Side-chain changes in a minibinder against the LytS GAF domain

The target was the GAF domain of the sensor protein LytS from Streptococcus agalactiae serotype III. Its site lay mainly along two helices, one near each end of the sequence, which formed a hydrophobic patch with polar edges.

Target sequence: LTPQSARSVCEIIKRHTNFDAVGLTDRSNVLAHIGVGHDHHIAGQPVKTDLSKSVIFDGEPRIAQDKAAISCPDHNCQLNSAIVVPLKINDKTVGALKMYFAGDKTMSEVEENLVLGLAQIFSGQ

Starting binder, 82 residues: SAEEDRRLAQEMINMFLKMSRMFAKAEPEVAKIFLDTAEKAEKEGLTAAQVKAEVVKRFKAFGKKDKRLARLFIELIEKRFP

Here is the predicted structure of the unmutated complex.
């Protein structure tokens, strides 16, 4: 995935879902972030949250249901819940797909299953 | 080449079978689209272009029931397999 391709994918997902933000990373950097938080989740900058770093490190999906669990260093961040899933090629994590809600919506098994399935389209290349 | 096409078609089939399993509980109609496409592709020996056309056709028909979800999958499939 290139930064341009990553932006296009995030825009497609944001357009057709109720997530308030959609992001993609490689192992080290943000590739794209569309929606709430775009002012501090910036393409080309390092992945900063422990949530995303943990997913990249062990290749296991994670759900955060509050700001503390998201671990965003921006104190004004409006994102309140997240699901972060690994993108894998040949069982190696090459990045992450991230979805967020800003309001009082929570991540359920429905959102988790959707995001895991969407990640498969861009995993296993 | 014909060999490259067959590899891509098989990759798509394998992905669609996995997608079917992943969506079986939460989105059974999506799961069925992926499963039925993969089964037709194997049975009829579809090329990669034919596999893509088949899954897009099935999502377009599903769009009468859920337009947003259908458009999501169609646009992502088109992005992944241009």

The binder faced this site with helices 1 and 4. Each candidate was compared with the reference, meaning the best design up to that point. All structures and changes in binding were computed, and none was confirmed by measurement.

The first candidate carried F23Y in helix 1, where the binder's Phe23 rested on target Leu114 and Gly117. It was predicted to bind neither more strongly nor more weakly, and was not kept. Tyrosine hydrogen-bonded to the target backbone at Leu114 and Leu118, but losses in nearby packing and a salt bridge may have offset that.

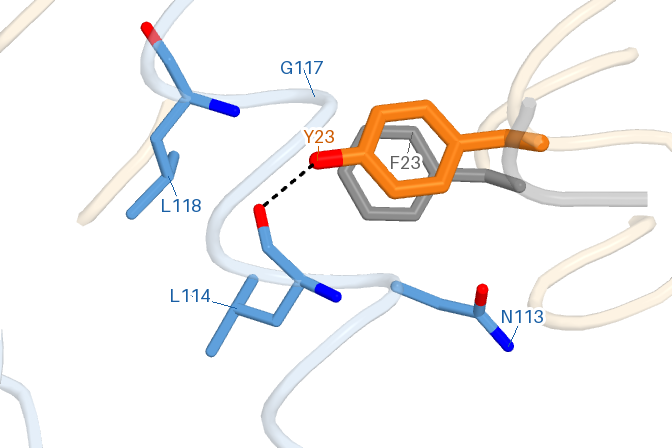
F23Y, with the old side chain in gray, the new one in orange, and target Asn113, Leu114, Gly117 and Leu118 in blue. In every panel, a dashed line is a polar contact in that particular model; the text counts only contacts that most of the models share.

R71Q changed a helix 4 arginine that leaned on target His16. The modelled interaction was preserved, and the reference stayed. Glutamine lay against the same histidine, suggesting that this contact did not need a positive charge.

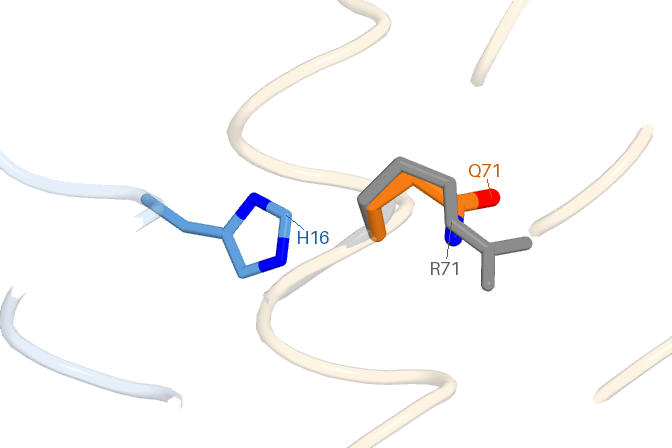
R71Q beside target His16.

F73W enlarged a helix 4 phenylalanine that touched target Leu118 and Ile121. According to the structural model, it decreased binding. Tryptophan kept those partners and reached target Gly117, but binder residues 22, 25 and 26 each lost a contact, so the larger ring may have disturbed the seating of helix 1.

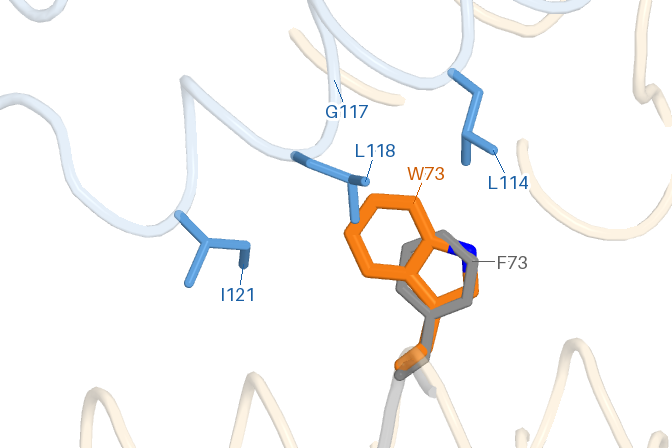
F73W with target Leu114, Gly117, Leu118 and Ile121.

The next candidate was built with M22A, trimming a helix 1 methionine that lay across target Leu116, Gly117 and Gln120. It was the weaker binder in the prediction. Alanine only grazed target Asn113 and Gly117. Glycine leaves a hollow on a helix surface, and a methyl group was probably too small to fill it.

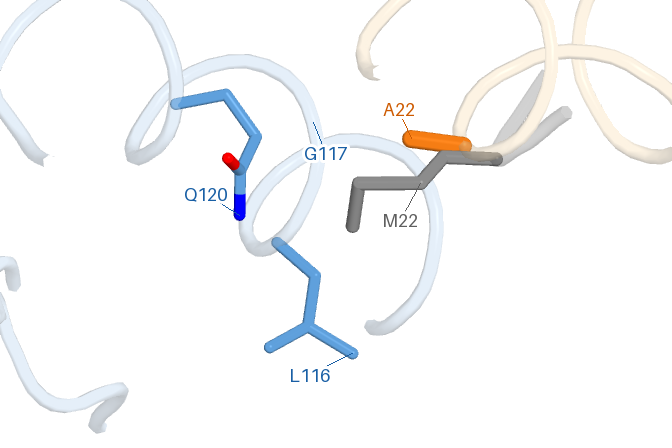
M22A opposite target Leu116, Gly117 and Gln120.

R71T and E75W came together in helix 4. Both old residues touched target His16, and the binder's Glu75 also hydrogen-bonded to it, contacted Ile12 and formed a salt bridge with Arg15. The computed interaction was greatly weakened. Threonine stayed on His16, while tryptophan turned toward target Ser8, Val9 and Ile12. Its bulk was a plausible cause, though neither mutation was tested alone.

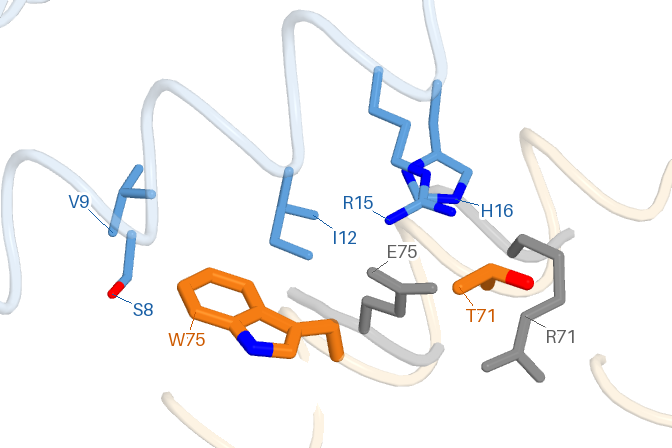
E75W and R71T with target Ser8, Val9, Ile12, Arg15 and His16.

K18Y and E75D altered a helix 1 lysine lying on target Gln120 and that same glutamate by target Ile12, Arg15 and His16. In the model, the pair decreased binding. Tyrosine still met Gln120, and the shorter aspartate held Ile12 and the His16 hydrogen bond without the salt bridge. The binder's Met22 also lost packing, so the cost could have arisen on either helix.

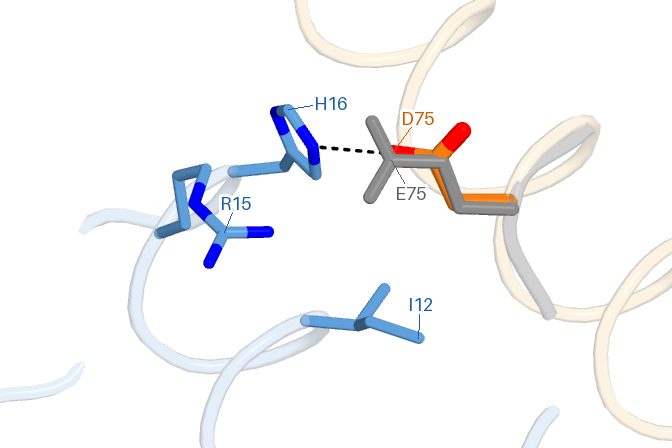
E75D near target Ile12, Arg15 and His16.

The K79S candidate replaced a helix 4 lysine that hydrogen-bonded to target Ser8. Its predicted binding was about equal to that of the reference, which remained the starting design. Serine only brushed target Ser8, Val9 and Ile12. The lost bond was apparently worth little, as is common where water competes for the same groups.

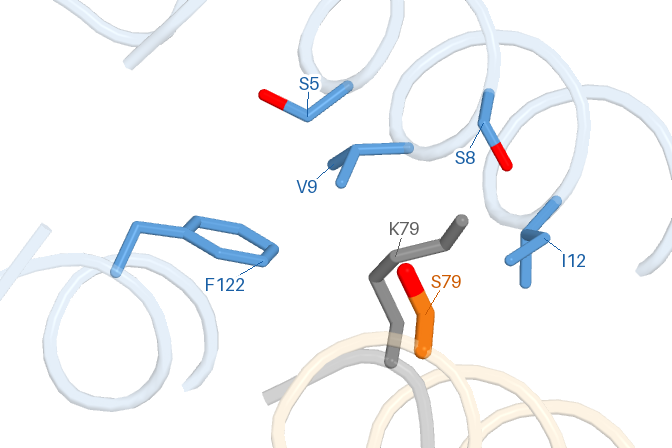
K79S with target Ser5, Ser8, Val9, Ile12 and Phe122.

M22I put a branched side chain in place of the methionine over target Leu116, Gly117 and Gln120. The modelled interaction was strengthened, and this candidate became the reference. Isoleucine retained those partners and added target Asn113. It probably covered the hollow at Gly117 better than alanine while having less flexibility to lose than methionine.

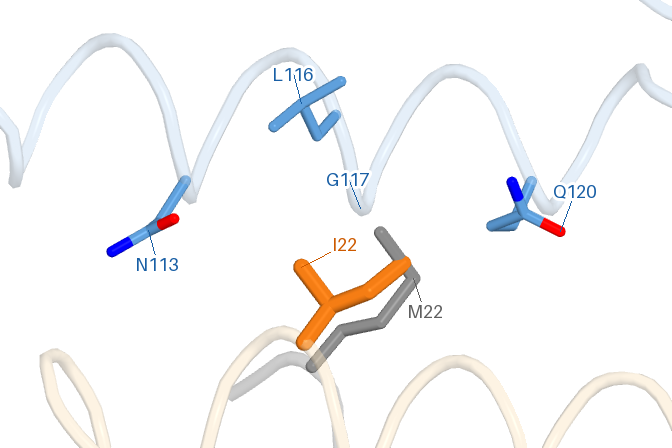
M22I against target Asn113, Leu116, Gly117 and Gln120.

On that background, F23N swapped the ring touching target Leu114 and Gly117 for a small amide. The model left binding essentially unaffected, and the mutation was dropped. Asparagine found no lasting partner, but the binder's Met19 picked up Gly117 and its Phe73 picked up Leu114, which may have compensated.

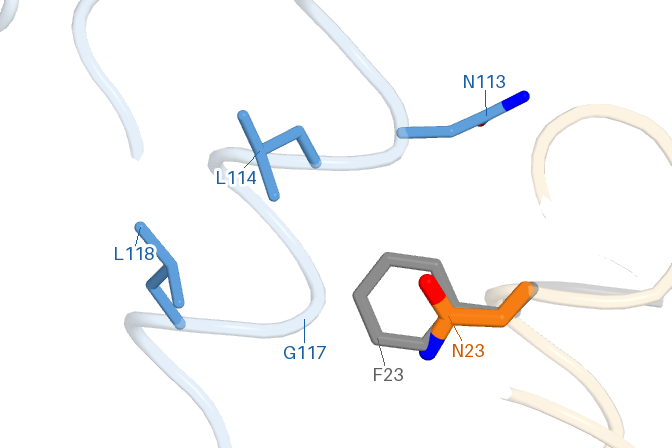
F23N with target Asn113, Leu114, Gly117 and Leu118.

Another candidate combined R68S and K79A. The binder's Arg68, in helix 4, had lain on target His16 and Thr17 and hydrogen-bonded to Asn18 and the backbone of Arg15 and Thr17, while its Lys79 bonded to target Ser8. This was predicted to be the weaker binder. Serine scarcely reached target His16, and alanine scarcely reached Ile12. Loosening both ends of the helix at once may have been responsible.

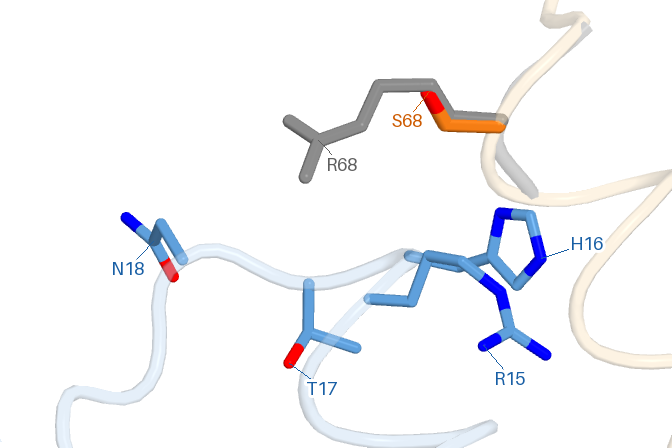
R68S beside target Arg15, His16, Thr17 and Asn18.

E75L removed the acid that contacted target Ile12, Arg15 and His16. The computed interaction was preserved, with no change of reference. Leucine kept only the Ile12 contact, so the salt bridge looked dispensable, and its loss alone was unlikely to explain the earlier pairs containing E75W or E75D.

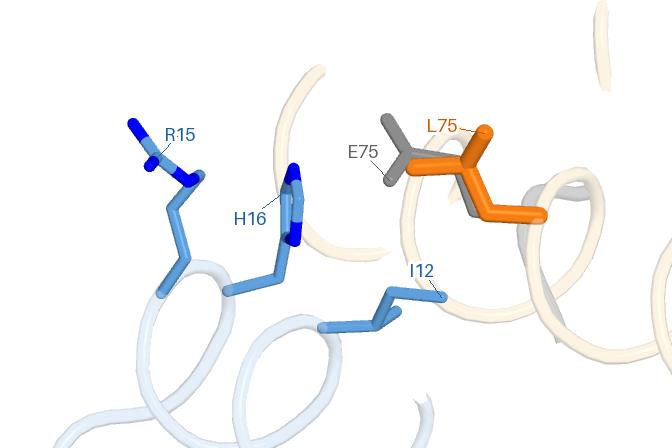
E75L with target Ile12, Arg15 and His16.

I22F placed an aromatic ring where isoleucine covered target Asn113, Leu116, Gly117 and Gln120. According to the model, binding decreased. Phenylalanine held the others but gave up Asn113, and the binder's Met15 came off Gln120. Taken with alanine and methionine, this suggested that shape mattered here more than sheer hydrophobic bulk.

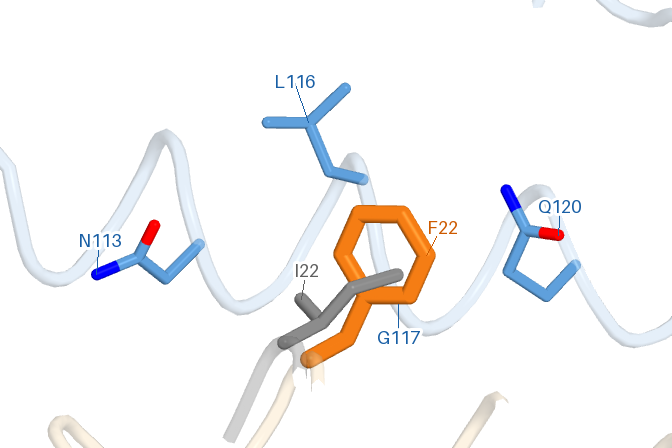
I22F opposite target Asn113, Leu116, Gly117 and Gln120.

R68S was then built alone, removing the arginine's network with target Arg15 through Asn18. Predicted binding was neither stronger nor weaker, and the reference stood. Serine again only skimmed target His16. The earlier loss therefore seemed to need K79A or the combination, although the contacts did not explain why so extensive a network was expendable.

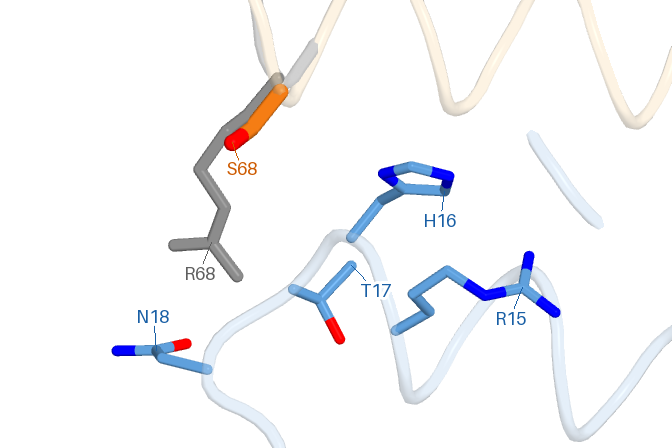
R68S with target Arg15, His16, Thr17 and Asn18.

F23Y and K79L together replaced the phenylalanine on target Leu114 and Gly117 and the lysine bonded to target Ser8. The modelled interaction was strengthened, and both were carried forward. Tyrosine lay on target Asn113, Leu114 and Gly117 and bonded to the backbone of Leu114 and Leu118. Leucine settled on target Ser8 and Val9, and the binder's Leu76 also reached Val9. Since F23Y had been neutral in the starting design, the added hydrophobic packing was the likelier cause, but K79L was never tested alone.

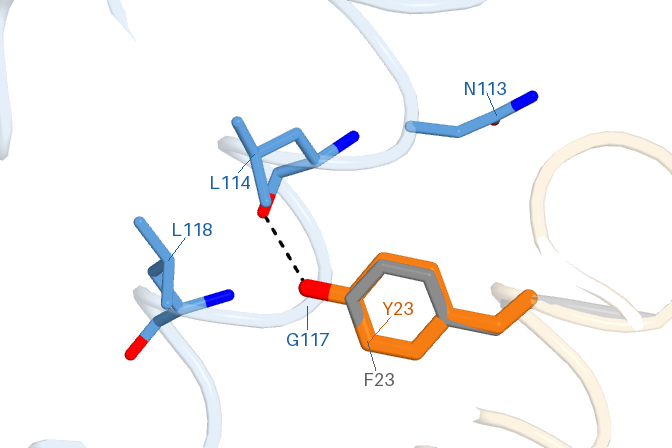
F23Y against target Asn113, Leu114, Gly117 and Leu118.

K18R and L76W changed a lysine that hardly met target Gln120 and a helix 4 leucine nestled among target Val9, Ile12, Ile13, Ile121 and Phe122. The model showed a large decrease in binding. Arginine hydrogen-bonded to target Gln120 and Ser123, tryptophan traded Ile12 for Leu118, and the binder's Tyr23 and Arg68 each lost a backbone bond. Crowding at the center seemed the most likely reason, though the mutations were not separated.

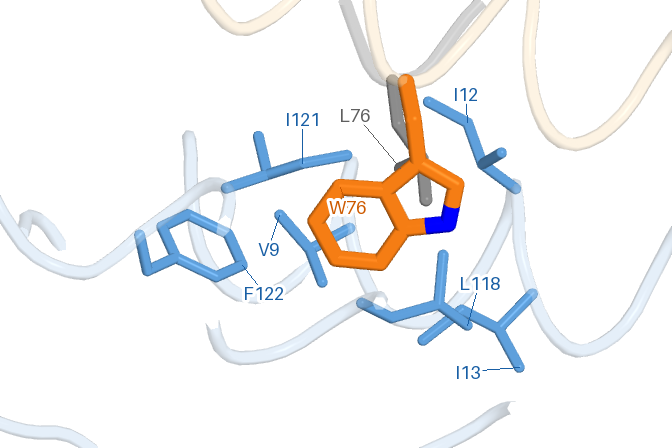
L76W among target Val9, Ile12, Ile13, Leu118, Ile121 and Phe122.

The L79Y candidate exchanged the leucine on target Ser8 and Val9 for tyrosine. It was predicted to be a slightly weaker binder. The ring additionally reached target Ser5 and Ile12, but the binder's Leu72 lost Ile12 and its Leu76 lost Val9 and Phe122. Wider coverage at the edge apparently came at the expense of central packing.

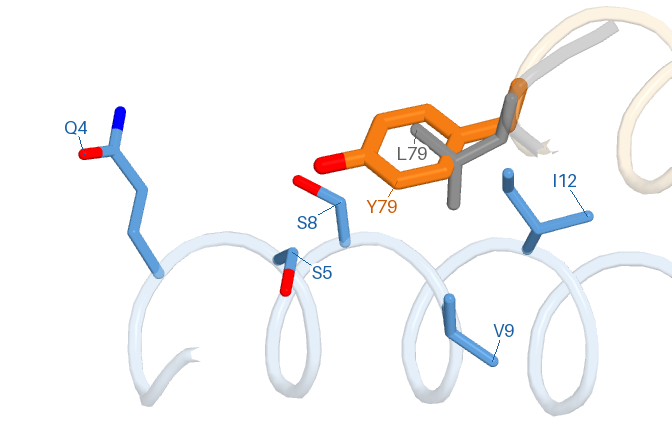
L79Y with target Gln4, Ser5, Ser8, Val9 and Ile12.

Y23V removed the tyrosine's packing against target Asn113, Leu114 and Gly117, along with its backbone hydrogen bonds. The computed interaction was preserved, and the reference kept tyrosine. Valine made only glancing contact with Asn113 and Gly117, while the binder's Phe73 again took up Leu114. This tolerance supported the idea that binder Leu79 had supplied the earlier gain.

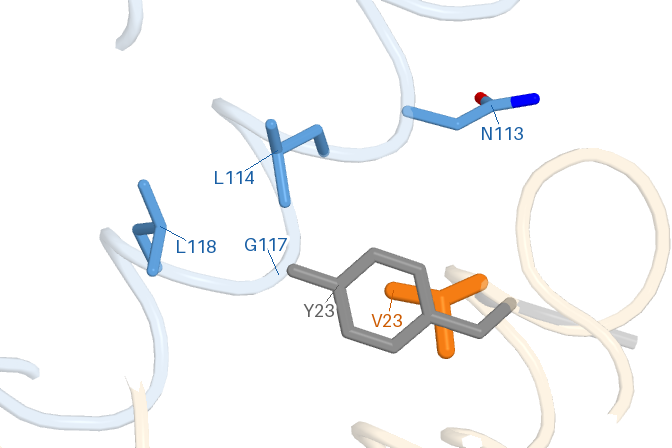
Y23V near target Asn113, Leu114, Gly117 and Leu118.

M15V shortened a helix 1 methionine resting on target Gln120 and Ile121. According to the model, it decreased binding. Valine hardly reached either residue, and the binder's Leu79 came away from target Ser8 and Val9. The position probably needed methionine's length to span the gap.

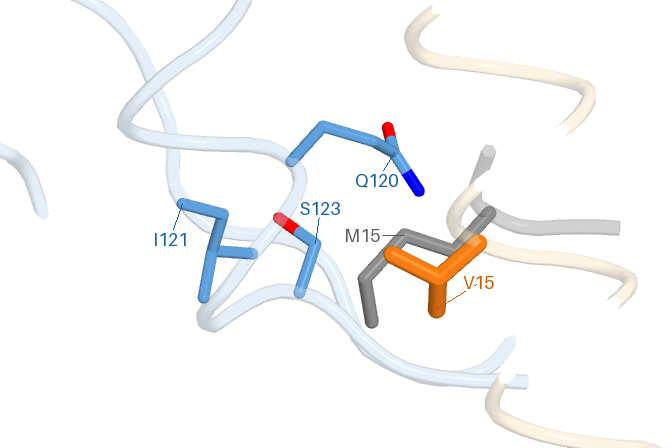
M15V with target Gln120, Ile121 and Ser123.

The A26T candidate enlarged a helix 1 alanine that only grazed target Asn113. It was the stronger binder in the prediction and became the reference. Threonine sat against target Glu109, Val110 and Asn113 and hydrogen-bonded to Asn113. Having both a methyl and a hydroxyl probably suited this partly polar edge.

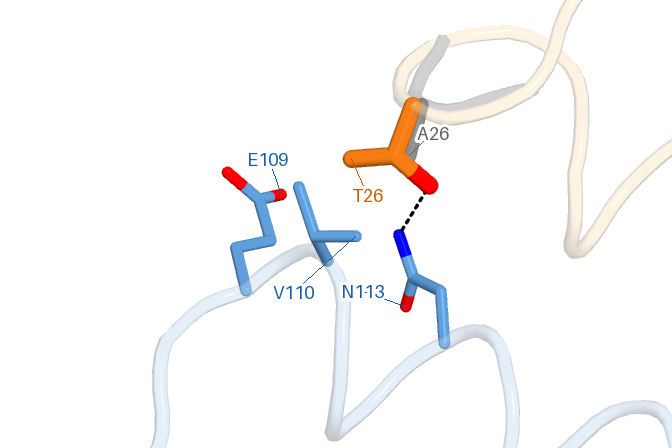
A26T beside target Glu109, Val110 and Asn113.

The best design overall carried M22I, F23Y, A26T and K79L. It was predicted to bind far better than the start, with a confidently modelled interface.

Final sequence: SAEEDRRLAQEMINMFLKMSRIYAKTEPEVAKIFLDTAEKAEKEGLTAAQVKAEVVKRFKAFGKKDKRLARLFIELIELRFP

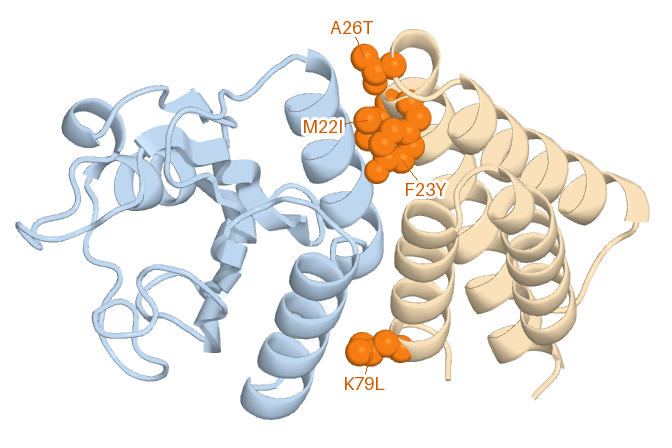
The whole final complex, with the target in pale blue, the binder in pale orange and the side chains that differ from the start as orange spheres.

For this target, the predictions favored closely fitted, medium-sized hydrophobic side chains. On binder helix 4, Leu72, Phe73 and Leu76 covered the hydrophobic center, and leucine was the preferred residue at 79, beside target Val9. On helix 1, Met15 supplied reach toward target Ile121 alongside Met19, isoleucine at 22 best suited the surface around target Gly117, and threonine at 26 added packing and a hydrogen bond at the edge.

Binder positions 23, 68, 71 and 75 each tolerated a single substitution, so their polar contacts seemed individually less important than they looked. The predictions argued against shortening 15 or 22, placing larger aromatics at 22, 73 or, more mildly, 79, and trimming 68 and 79 together. Tryptophan at 75 or 76 and the K18Y and E75D combination also looked worth avoiding, although that evidence came only from paired mutations.